The target is the bacterial protein uS3, a component of the small ribosomal subunit. The site considered here is the face of a β-sheet, where nonpolar patches lie among charged side chains, together with the helices and loops around it.

Target sequence: MGQKVHPIGFRLGISAEHTSKWYAEGKEYPEFLLKDLMVKDFLKKKLSQASVSKITIERPTKAAEITIHTARPGIVIGKKGEDVEILRKKVASMMELNLNNVKINIEEIRKPEINAQLVAEGIASQLERRIMYRRAMKRAVQNSMRLGVLGIKVNIAGRLNGAEIARSEWYREGRVPLHTLKAKIDYGFAEAMTTYGIIGIKTWIYSGEAEDESTQDKGK

The binder is a nanobody of 121 residues, starting from this sequence: QWQLVESGGGLVQAGGSLRLSCTASGFILSRMMNAWYRQTAGNEREWVAMISRRGRTKYAKSVKGRFTISRDNAKNTVYLQMNSLKPEDTAVYYCATFRFSPYSDGMYEYWGQGTPVTVSS

Predicted complex (target, then binder):
């Protein structure tokens, strides 16, 4: 396996979707960032069985709009919406906002096999259940390719099979154009706590170039 | 420079308890995965307990129920509380922390120097 460093961070920084969209003035930026991170961590932990890929937070003036992207929205909403109301109340408390100014939106992920975060988490879960890592990697790649992604890469790193020295392996199919600024790469990272130790899983999925604003008005 | 410093090891009677500490400088433990490993003479290091960045914990079968890993973010310190110690727990205990980067394919490992623990019968 190569130890080469790919310029993925440069491309991810340009094409990656912001997970927090907020407006703040002056000294509020560091405080909002910390609260947003704590809220995202709380929701990700609380909703661990709902296959949540991403949580985005928008902060219009004195308010917050939180969007939870999940493959299993019914688990998040709960019976008669009671579970989501409990979450909204807790989040408002954590953000120190009026409950009336906090809104939780639920967005369904219809194809989890092409969502990089959910694929990474799926591999991590299989490793924790002692499925062989090469099998888990290849199955994930095959499933994504069957659903029509243009490319997928999976990297697994750690003490694979209990090896004394940590190593990494990766498997790729199709195109993952990490050098193209317009390419939108979906990136996911998950951790597996196995009986042999910790393993990190990184997934990159390319489904096509990002659409700028309108196909009719391309001037870019 | 970064380093991990273990402390709290020593000699203890079977059935006793020890608390190991691992203090980090140069990086923030709560942003990384943390673990305790141990090594007996002539054998490879084996993991004992680990704690994720979000606080999820896992233990080796041989220590589950007897050992507890925890982290104090304010002191940038990871602990291993070892109860009901057995002679087979005798080993050098190492603190380890692991970082993953989107800019590289590998895992970065940071290890302390180790602290010896001896459990007498």
């Amino acid at each position: 396996m190569g130890q080469k460093v790919h310029p993925i961070g440069f491309r991810l920084g340009i094409s990656a979707e912001h997970t927090s969209k907020w407006y703040a003035e002056g000294k509020e930026y560091p405080e909002f960032l910390l609260k947003d991170l704590m809220v995202k961590d709380f929701l990700k932990k609380k909703l661990s069985q709902a296959s949540v890929s991403k949580i985005t937070i928008e902060r219009p003036t004195k308010a917050a709009e939180i969007t939870i992207h999940t493959a299993r929205p019914g688990i998040v909403i709960g019976k008669k919406g009671e579970d989501v109301e409990i979450l909204r109340k807790k989040v408002a408390s954590m953000m120190e906002l009026n409950l009336n100014n906090v809104k939780i939106n639920i967005e369904e992920i219809r194809k989890p096999e092409i969502n990089a975060q959910l694929v990474a988490e799926g591999i991590a879960s299989q490793l924790e259940r002692r499925i062989m890592y090469r099998r888990a990697m290849k199955r994930a790649v095959q499933n994504s390719m069957r659903l029509g992604v243009l490319g997928i890469k999976v990297n697994i790193a750690g003490r694979l099979n209990g090896a004394e020295i940590a190593r990494s392996e990766w498997y790729r199919e199709g195109r993952v154009p990490l050098h193209t600024l317009k390419a939108k790469i979906d990136y996911g990272f998950a951790e597996a706590m196995t009986t042999y130790g910790i393993i990190g899983i990184k997934t990159w999925i390319y489904s096509g170039e990002a659409e700028d604003e309108s196909t009719q008005d391309k001037g870019k | 420079q970064w380093q991990l410093v273990e402390s709290g090891g020593g000699l203890v009677q079977a059935g006793g308890s020890l608390r190991l500490s691992c203090t980090a400088s140069g990086f923030i433990l709560s942003r990384m995965m943390n673990a305790w490993y141990r090594q007996t003479a002539g054998n490879e290091r084996e993991w004992v307990a680990m704690i994720s960045r979000r606080g999820r914990t896992k233990y080796a079968k041989s220590v589950k129920g007897r050992f507890t890993i925890s982290r104090d973010n304010a002191k940038n310190t990871v602990y291993l509380q070892m109860n009901s110690l057995k002679p087979e727990d005798t080993a050098v205990y190492y603190c380890a922390t692991f970082r993953f980067s989107p800019y590289s394919d590998g895992m970065y490992e940071y290890w302390g120097q180790g602290t010896p623990v001896t459990v007498s019968s």

All structures and outcomes described here are computed predictions of the interface, and none has been checked by experiment. Residues are numbered sequentially along each chain, without an antibody numbering scheme.

In the starting model, the binder's Met33, Met50, Phe98 and Phe100 cover a patch that includes target Phe189, Met193 and Ile198. Polar residues in two of the binding loops, CDR2 and CDR3, add salt bridges and hydrogen bonds. Each candidate is made from the best design so far, called the template, and is compared with it.

## Candidate 1: D105E

Asp105 in CDR3 forms a salt bridge with target Lys153, rests against Asn155, and hydrogen-bonds through its backbone to Asn155 and Ser168. Lengthening it to glutamate is predicted to be deleterious. The candidate cannot be placed reliably on the target, so its contacts are unknown. Since the charge is preserved, the reach or conformational preference of aspartate probably matters.

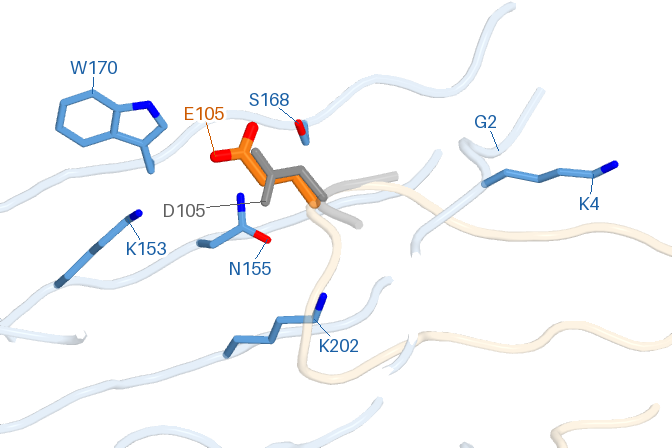
D105E is shown near target Lys153, Asn155 and Ser168, with the old side chain in gray, the new one in orange and target residues in blue. Here and below, any dashes link polar atoms that lie close in one sampled model; the discussion ignores those that don't recur across predictions.

## Candidate 2: D105E/E109F

The same substitution at Asp105 is paired with phenylalanine in place of Glu109, a CDR3 residue that forms a salt bridge with target Arg159. The prediction is strongly deleterious, and no dependable binding geometry emerges. The loss exceeds that of D105E alone, suggesting a further cost from removing the second ion pair.

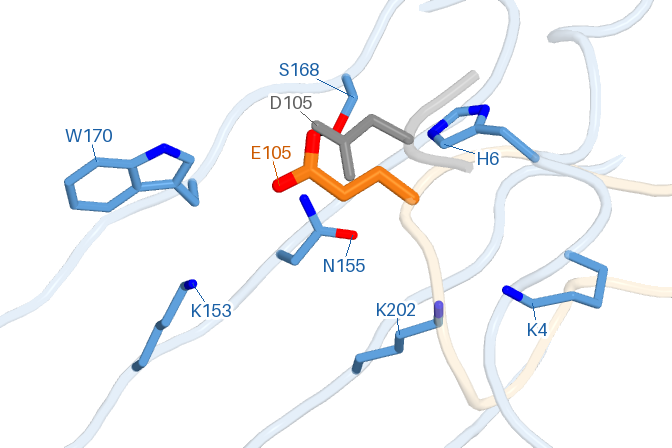
The D105E substitution of this pair appears with target Lys153, Asn155, Ser168 and Trp170.

## Candidate 3: S101T/Y103A

In CDR3, the backbone of Ser101 hydrogen-bonds to target Lys202, while Tyr103 grazes target Val5, His6 and Phe10. Adding a methyl group to the first and removing the ring from the second is predicted to be deleterious. The resulting pose is uncertain. Either change might disturb the shape of the loop, and their effects cannot be separated.

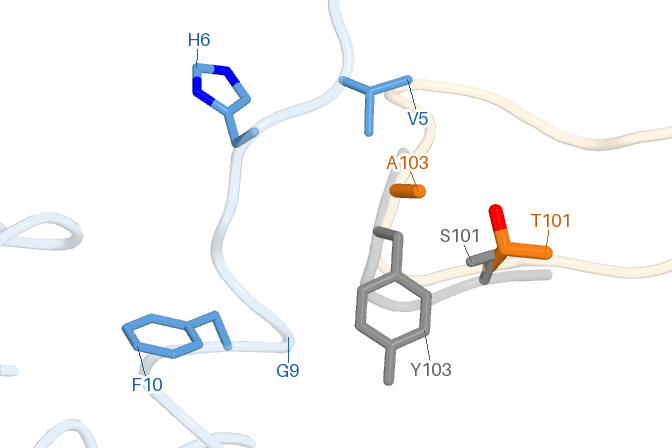
S101T/Y103A is laid onto the template's pose, beside target Val5, His6, Gly9 and Phe10.

## Candidate 4: R53Y/D105S

Arg53 in CDR2 lies against target Phe189 and forms a salt bridge with Glu191, as the binder's Asp105 does with target Lys153. Exchanging both for uncharged residues is predicted to be strongly deleterious. No trustworthy placement remains to inspect, but losing an ion pair from each of two loops is a plausible cause.

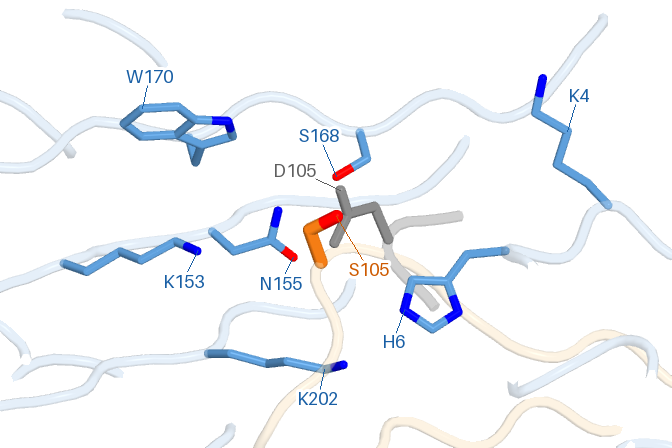
D105S is drawn among target Lys153, Asn155, Ser168 and Lys202.

## Candidate 5: R54Y

Arg54 in CDR2 only brushes a target helix bearing Asp41, Lys44 and Lys45. Tyrosine here is predicted to be beneficial, and this candidate becomes the template.

The binder shifts, with Tyr54 settling against target Asp41 and Lys44, while Asp105 gives up its packing on target Asn155. A neutral ring can lie along the hydrocarbon stem of a lysine without the repulsion that arginine would meet, which may explain the gain.

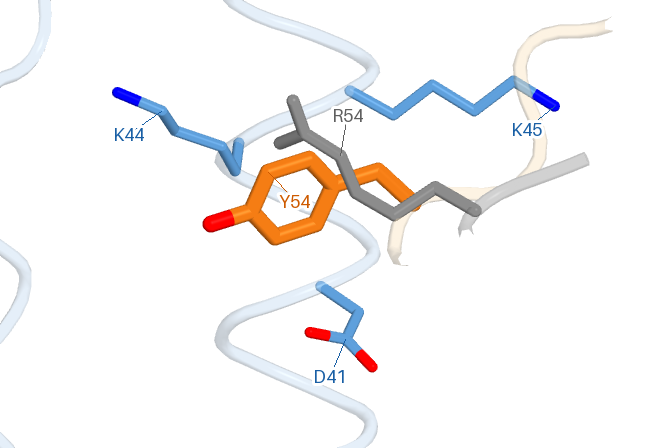
R54Y is shown with target Asp41, Lys44 and Lys45.

## Candidate 6: Y54R/Y103P

Tyr54, now resting on target Asp41 and Lys44, returns to arginine. Proline replaces Tyr103, which has no persistent target contact in this template. Together they are predicted to be strongly deleterious, and the complex is poorly defined. The reversion alone would merely restore the starting design, so proline probably adds a penalty, perhaps by constraining the CDR3 backbone between two residues that hydrogen-bond to target Lys202.

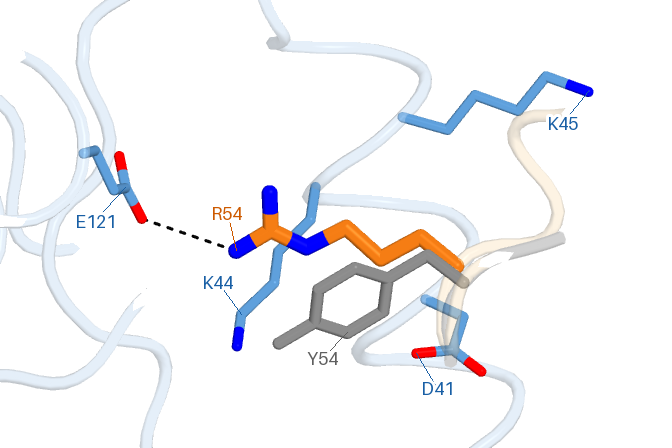
Y54R appears beside target Asp41, Lys44, Lys45 and Glu121.

## Candidate 7: R56F

Arg56 in CDR2 pairs its charge with target Glu128 and leans on Met193. Phenylalanine is predicted to be strongly deleterious, leaving the binder without a clear orientation. A ring could in principle still meet the methionine, but it cannot form a salt bridge, so the positive charge is likely to be important.

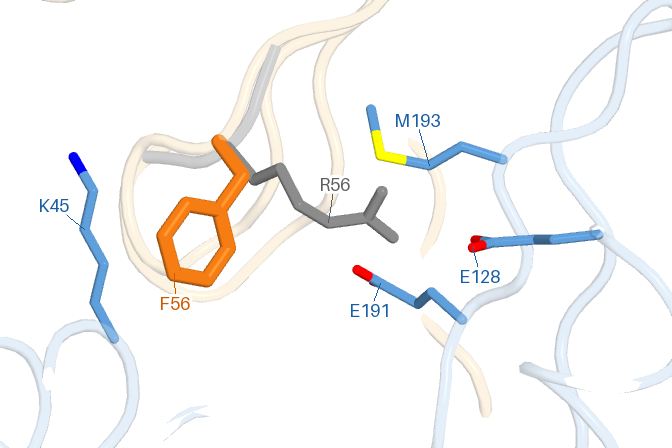
R56F is superimposed on the template's pose, with target Lys45, Glu128, Glu191 and Met193.

## Candidate 8: S104W

Ser104 in CDR3 uses its backbone to hydrogen-bond to target Lys202. The predicted effect of tryptophan is strongly deleterious. The new contacts cannot be assigned with confidence. A backbone bond still depends on how the loop sits, and the bulky indole may not fit that arrangement.

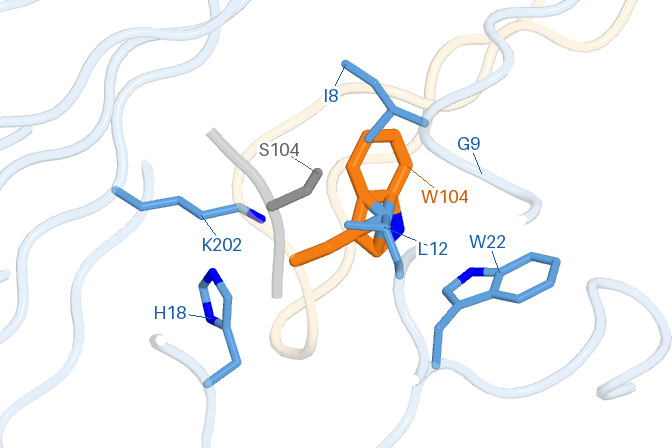
S104W is drawn with target Ile8, Leu12, His18, Trp22 and Lys202.

## Candidate 9: R31F/Y108L

In the template, Arg31 of CDR1 makes a salt bridge with target Asp41, and Tyr108 of CDR3 touches target Val5. This double substitution is predicted to be strongly deleterious and yields no reliable pose. Loss of the ion pair, loss of the tyrosine's packing, or both could be responsible.

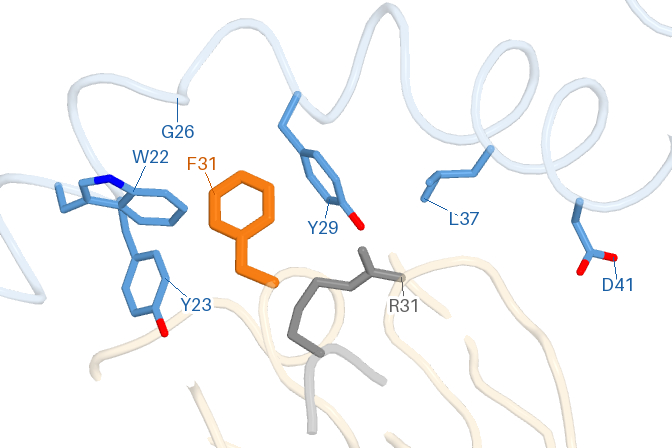
R31F is shown near target Trp22, Tyr29, Leu37 and Asp41.

## Candidate 10: I28Y/S52I

Ile28 in CDR1 has no consistent partner on the target, and Ser52 in CDR2 just reaches target Glu191 and Met193. Enlarging both is predicted to be strongly deleterious, with the binder's position left unresolved. The sparse original contacts do not explain a loss of this size.

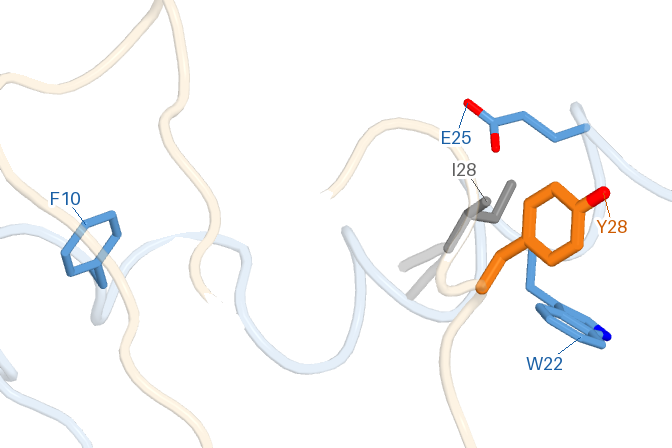
I28Y appears with target Phe10, Trp22 and Glu25.

## Candidate 11: R99S/P102R

Both substitutions fall in CDR3, where Arg99 makes no lasting target contact and Pro102 sits against target Leu12 and Tyr187. The pair is predicted to be beneficial and joins R54Y in the template.

In the adjusted pose, Ser99 likewise has no regular partner, and Arg102 keeps the contact with target Tyr187. These contacts offer little explanation. Moving a positive charge along the loop or releasing the proline's constraint may help, but neither substitution can be credited alone.

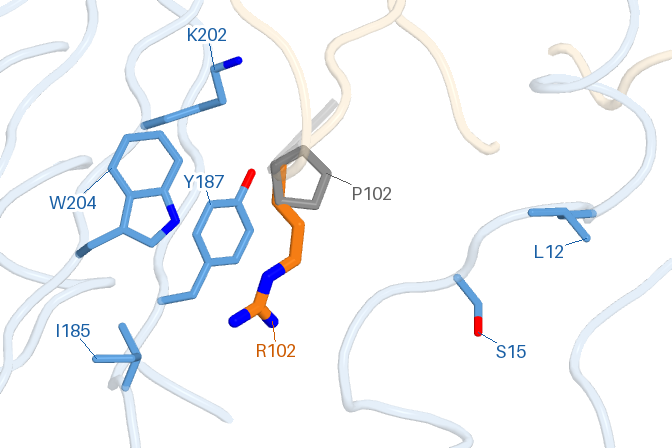
P102R is drawn among target Leu12, Tyr187, Lys202 and Trp204.

## Candidate 12: G55D/F100W

Gly55 in CDR2 makes only glancing contact with target Lys45. Phe100 in CDR3 lies on the target sheet over Ala157, Phe189 and Gly200. The prediction for this pair is beneficial, and both substitutions are carried forward.

Asp55 now rests against target Lys45 and forms a salt bridge with it. Trp100 hydrogen-bonds to the backbone of target Ala157 and spreads across Phe189, Glu191, Ile198, Ile199 and Gly200. The small alanine and glycine probably leave room for the indole, which also brings a hydrogen-bond donor that phenylalanine lacks. Either substitution, or both, could account for the gain.

The pose moves as well. The binder's Arg53 no longer packs against target Phe189 and Glu191, and its Lys58 trades a hydrogen bond to the backbone of target Met193 for contact with Thr194 and Thr195.

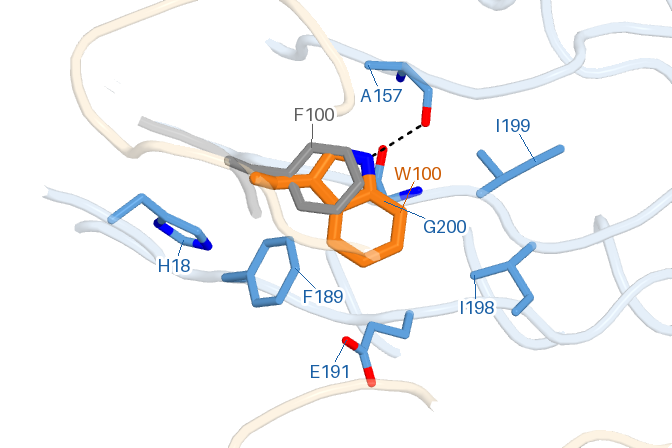
F100W is shown with target Ala157, Phe189, Glu191, Ile198, Ile199 and Gly200.

## Candidate 13: S104D/Y110L

Ser104 retains its backbone bond to target Lys202, whereas Tyr110, also in CDR3, has no stable contact with the target. The combination is predicted to be neutral, so the template is unchanged.

Asp104 preserves the bond, and Leu110 reaches target Phe10. As the binder shifts, its Trp2 meets target Phe10 and Arg11, and its Tyr108 meets target Lys4, all without net advantage. Position 104 appears to accommodate a small side chain more readily than tryptophan, although the two substitutions here could offset each other.

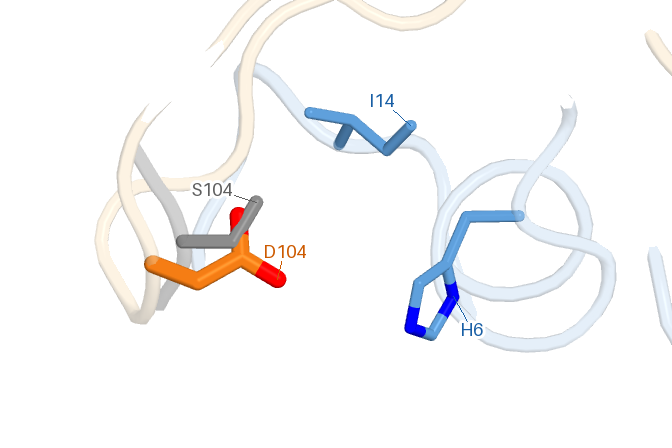
S104D appears beside target His6 and Ile14.

## Candidate 14: M50F/S104D

Met50 in CDR2 fits against target Met193, Gly197 and Ile198, and Ser104 bonds to target Lys202. Replacing them with phenylalanine and aspartate is predicted to be deleterious.

Both new residues keep the same partners, but the pose changes. The binder's Lys58 leaves target Thr194 and Thr195 and regains its bond to the Met193 backbone. Since S104D was tolerated alongside Y110L, the rigid ring at position 50 is the likelier cause, although it is not tested alone.

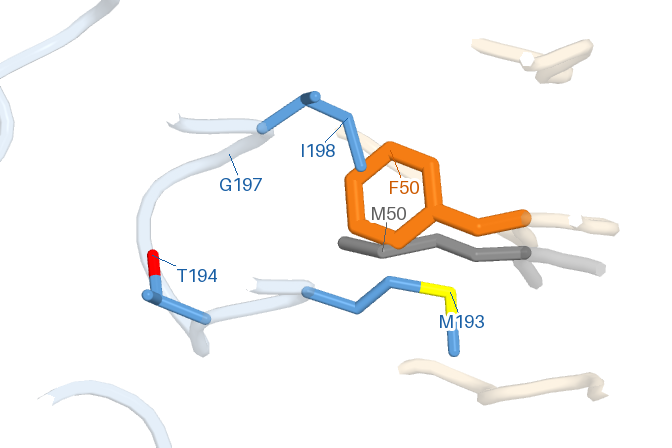
M50F is drawn with target Met193, Thr194, Gly197 and Ile198.

## Candidate 15: S52N/E109F

Ser52 lightly touches target Glu191 and Met193, while Glu109 in this template only skims target Ala166. These substitutions are predicted to be deleterious and are not retained.

Asn52 packs against target Met193, and Phe109 against target Arg159. In the altered pose, the binder's Arg31 gains contact with target Leu37, and its Trp47 with target Gly197. However, Trp100 loses contact with target Ile198, and its hydrogen bond moves from the Ala157 backbone to Glu191. The added packing may therefore come at the expense of a well-seated tryptophan.

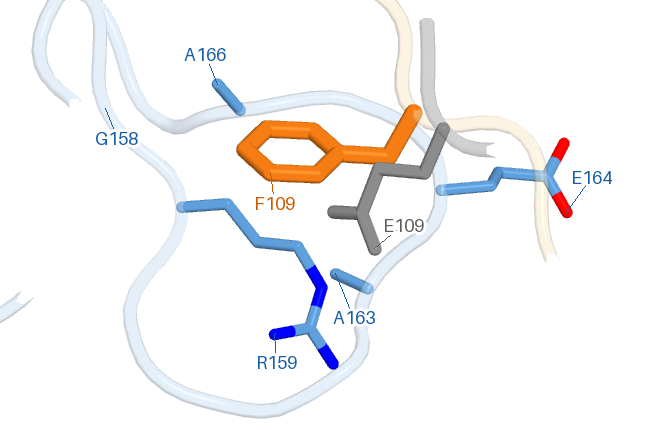
E109F is shown near target Gly158, Arg159, Glu164 and Ala166.

## The preferred design and what the target favors

The best design overall is candidate 12, which carries R54Y/G55D/R99S/F100W/P102R. It ranks far above the starting design, and its interface is predicted with moderate confidence.

Final sequence: QWQLVESGGGLVQAGGSLRLSCTASGFILSRMMNAWYRQTAGNEREWVAMISRYDRTKYAKSVKGRFTISRDNAKNTVYLQMNSLKPEDTAVYYCATFSWSRYSDGMYEYWGQGTPVTVSS

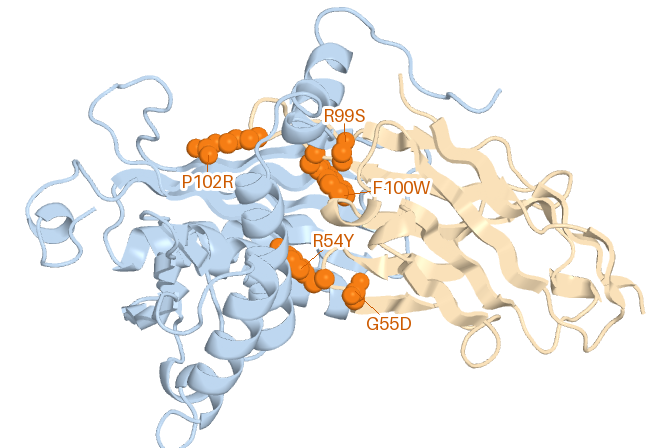
The whole final complex is shown with the target in pale blue, the binder in pale orange and the side chains that differ from the start as orange spheres.

The predictions favor a nonpolar center on the target sheet around Phe189, Met193 and Ile198. The binder supplies it through Met33, a flexible Met50, Phe98 and Trp100, whose broad ring also bonds to the target backbone. Framework Trp47 and CDR2 Lys58 extend the interface to the target loop at Thr195.

Toward the target helices, the favored binder offers complementary charges: Arg31 for target Asp41, Asp55 for target Lys45 and Arg56 for target Glu128. Only the last of these is tested by a single substitution. At binder position 54, beside two target lysines, tyrosine is preferred to arginine.

In CDR3, the models favor compact polar residues at 101, 104 and 105, whose backbones bond to target Lys202 and Ser168, along with the Ser99/Arg102 pair. They disfavor lengthening Asp105, placing a large ring at 104, replacing Arg56 with a nonpolar ring and, probably, putting proline at 103. Extra peripheral contacts do not by themselves improve predicted binding, and they are best avoided when they displace the central packing.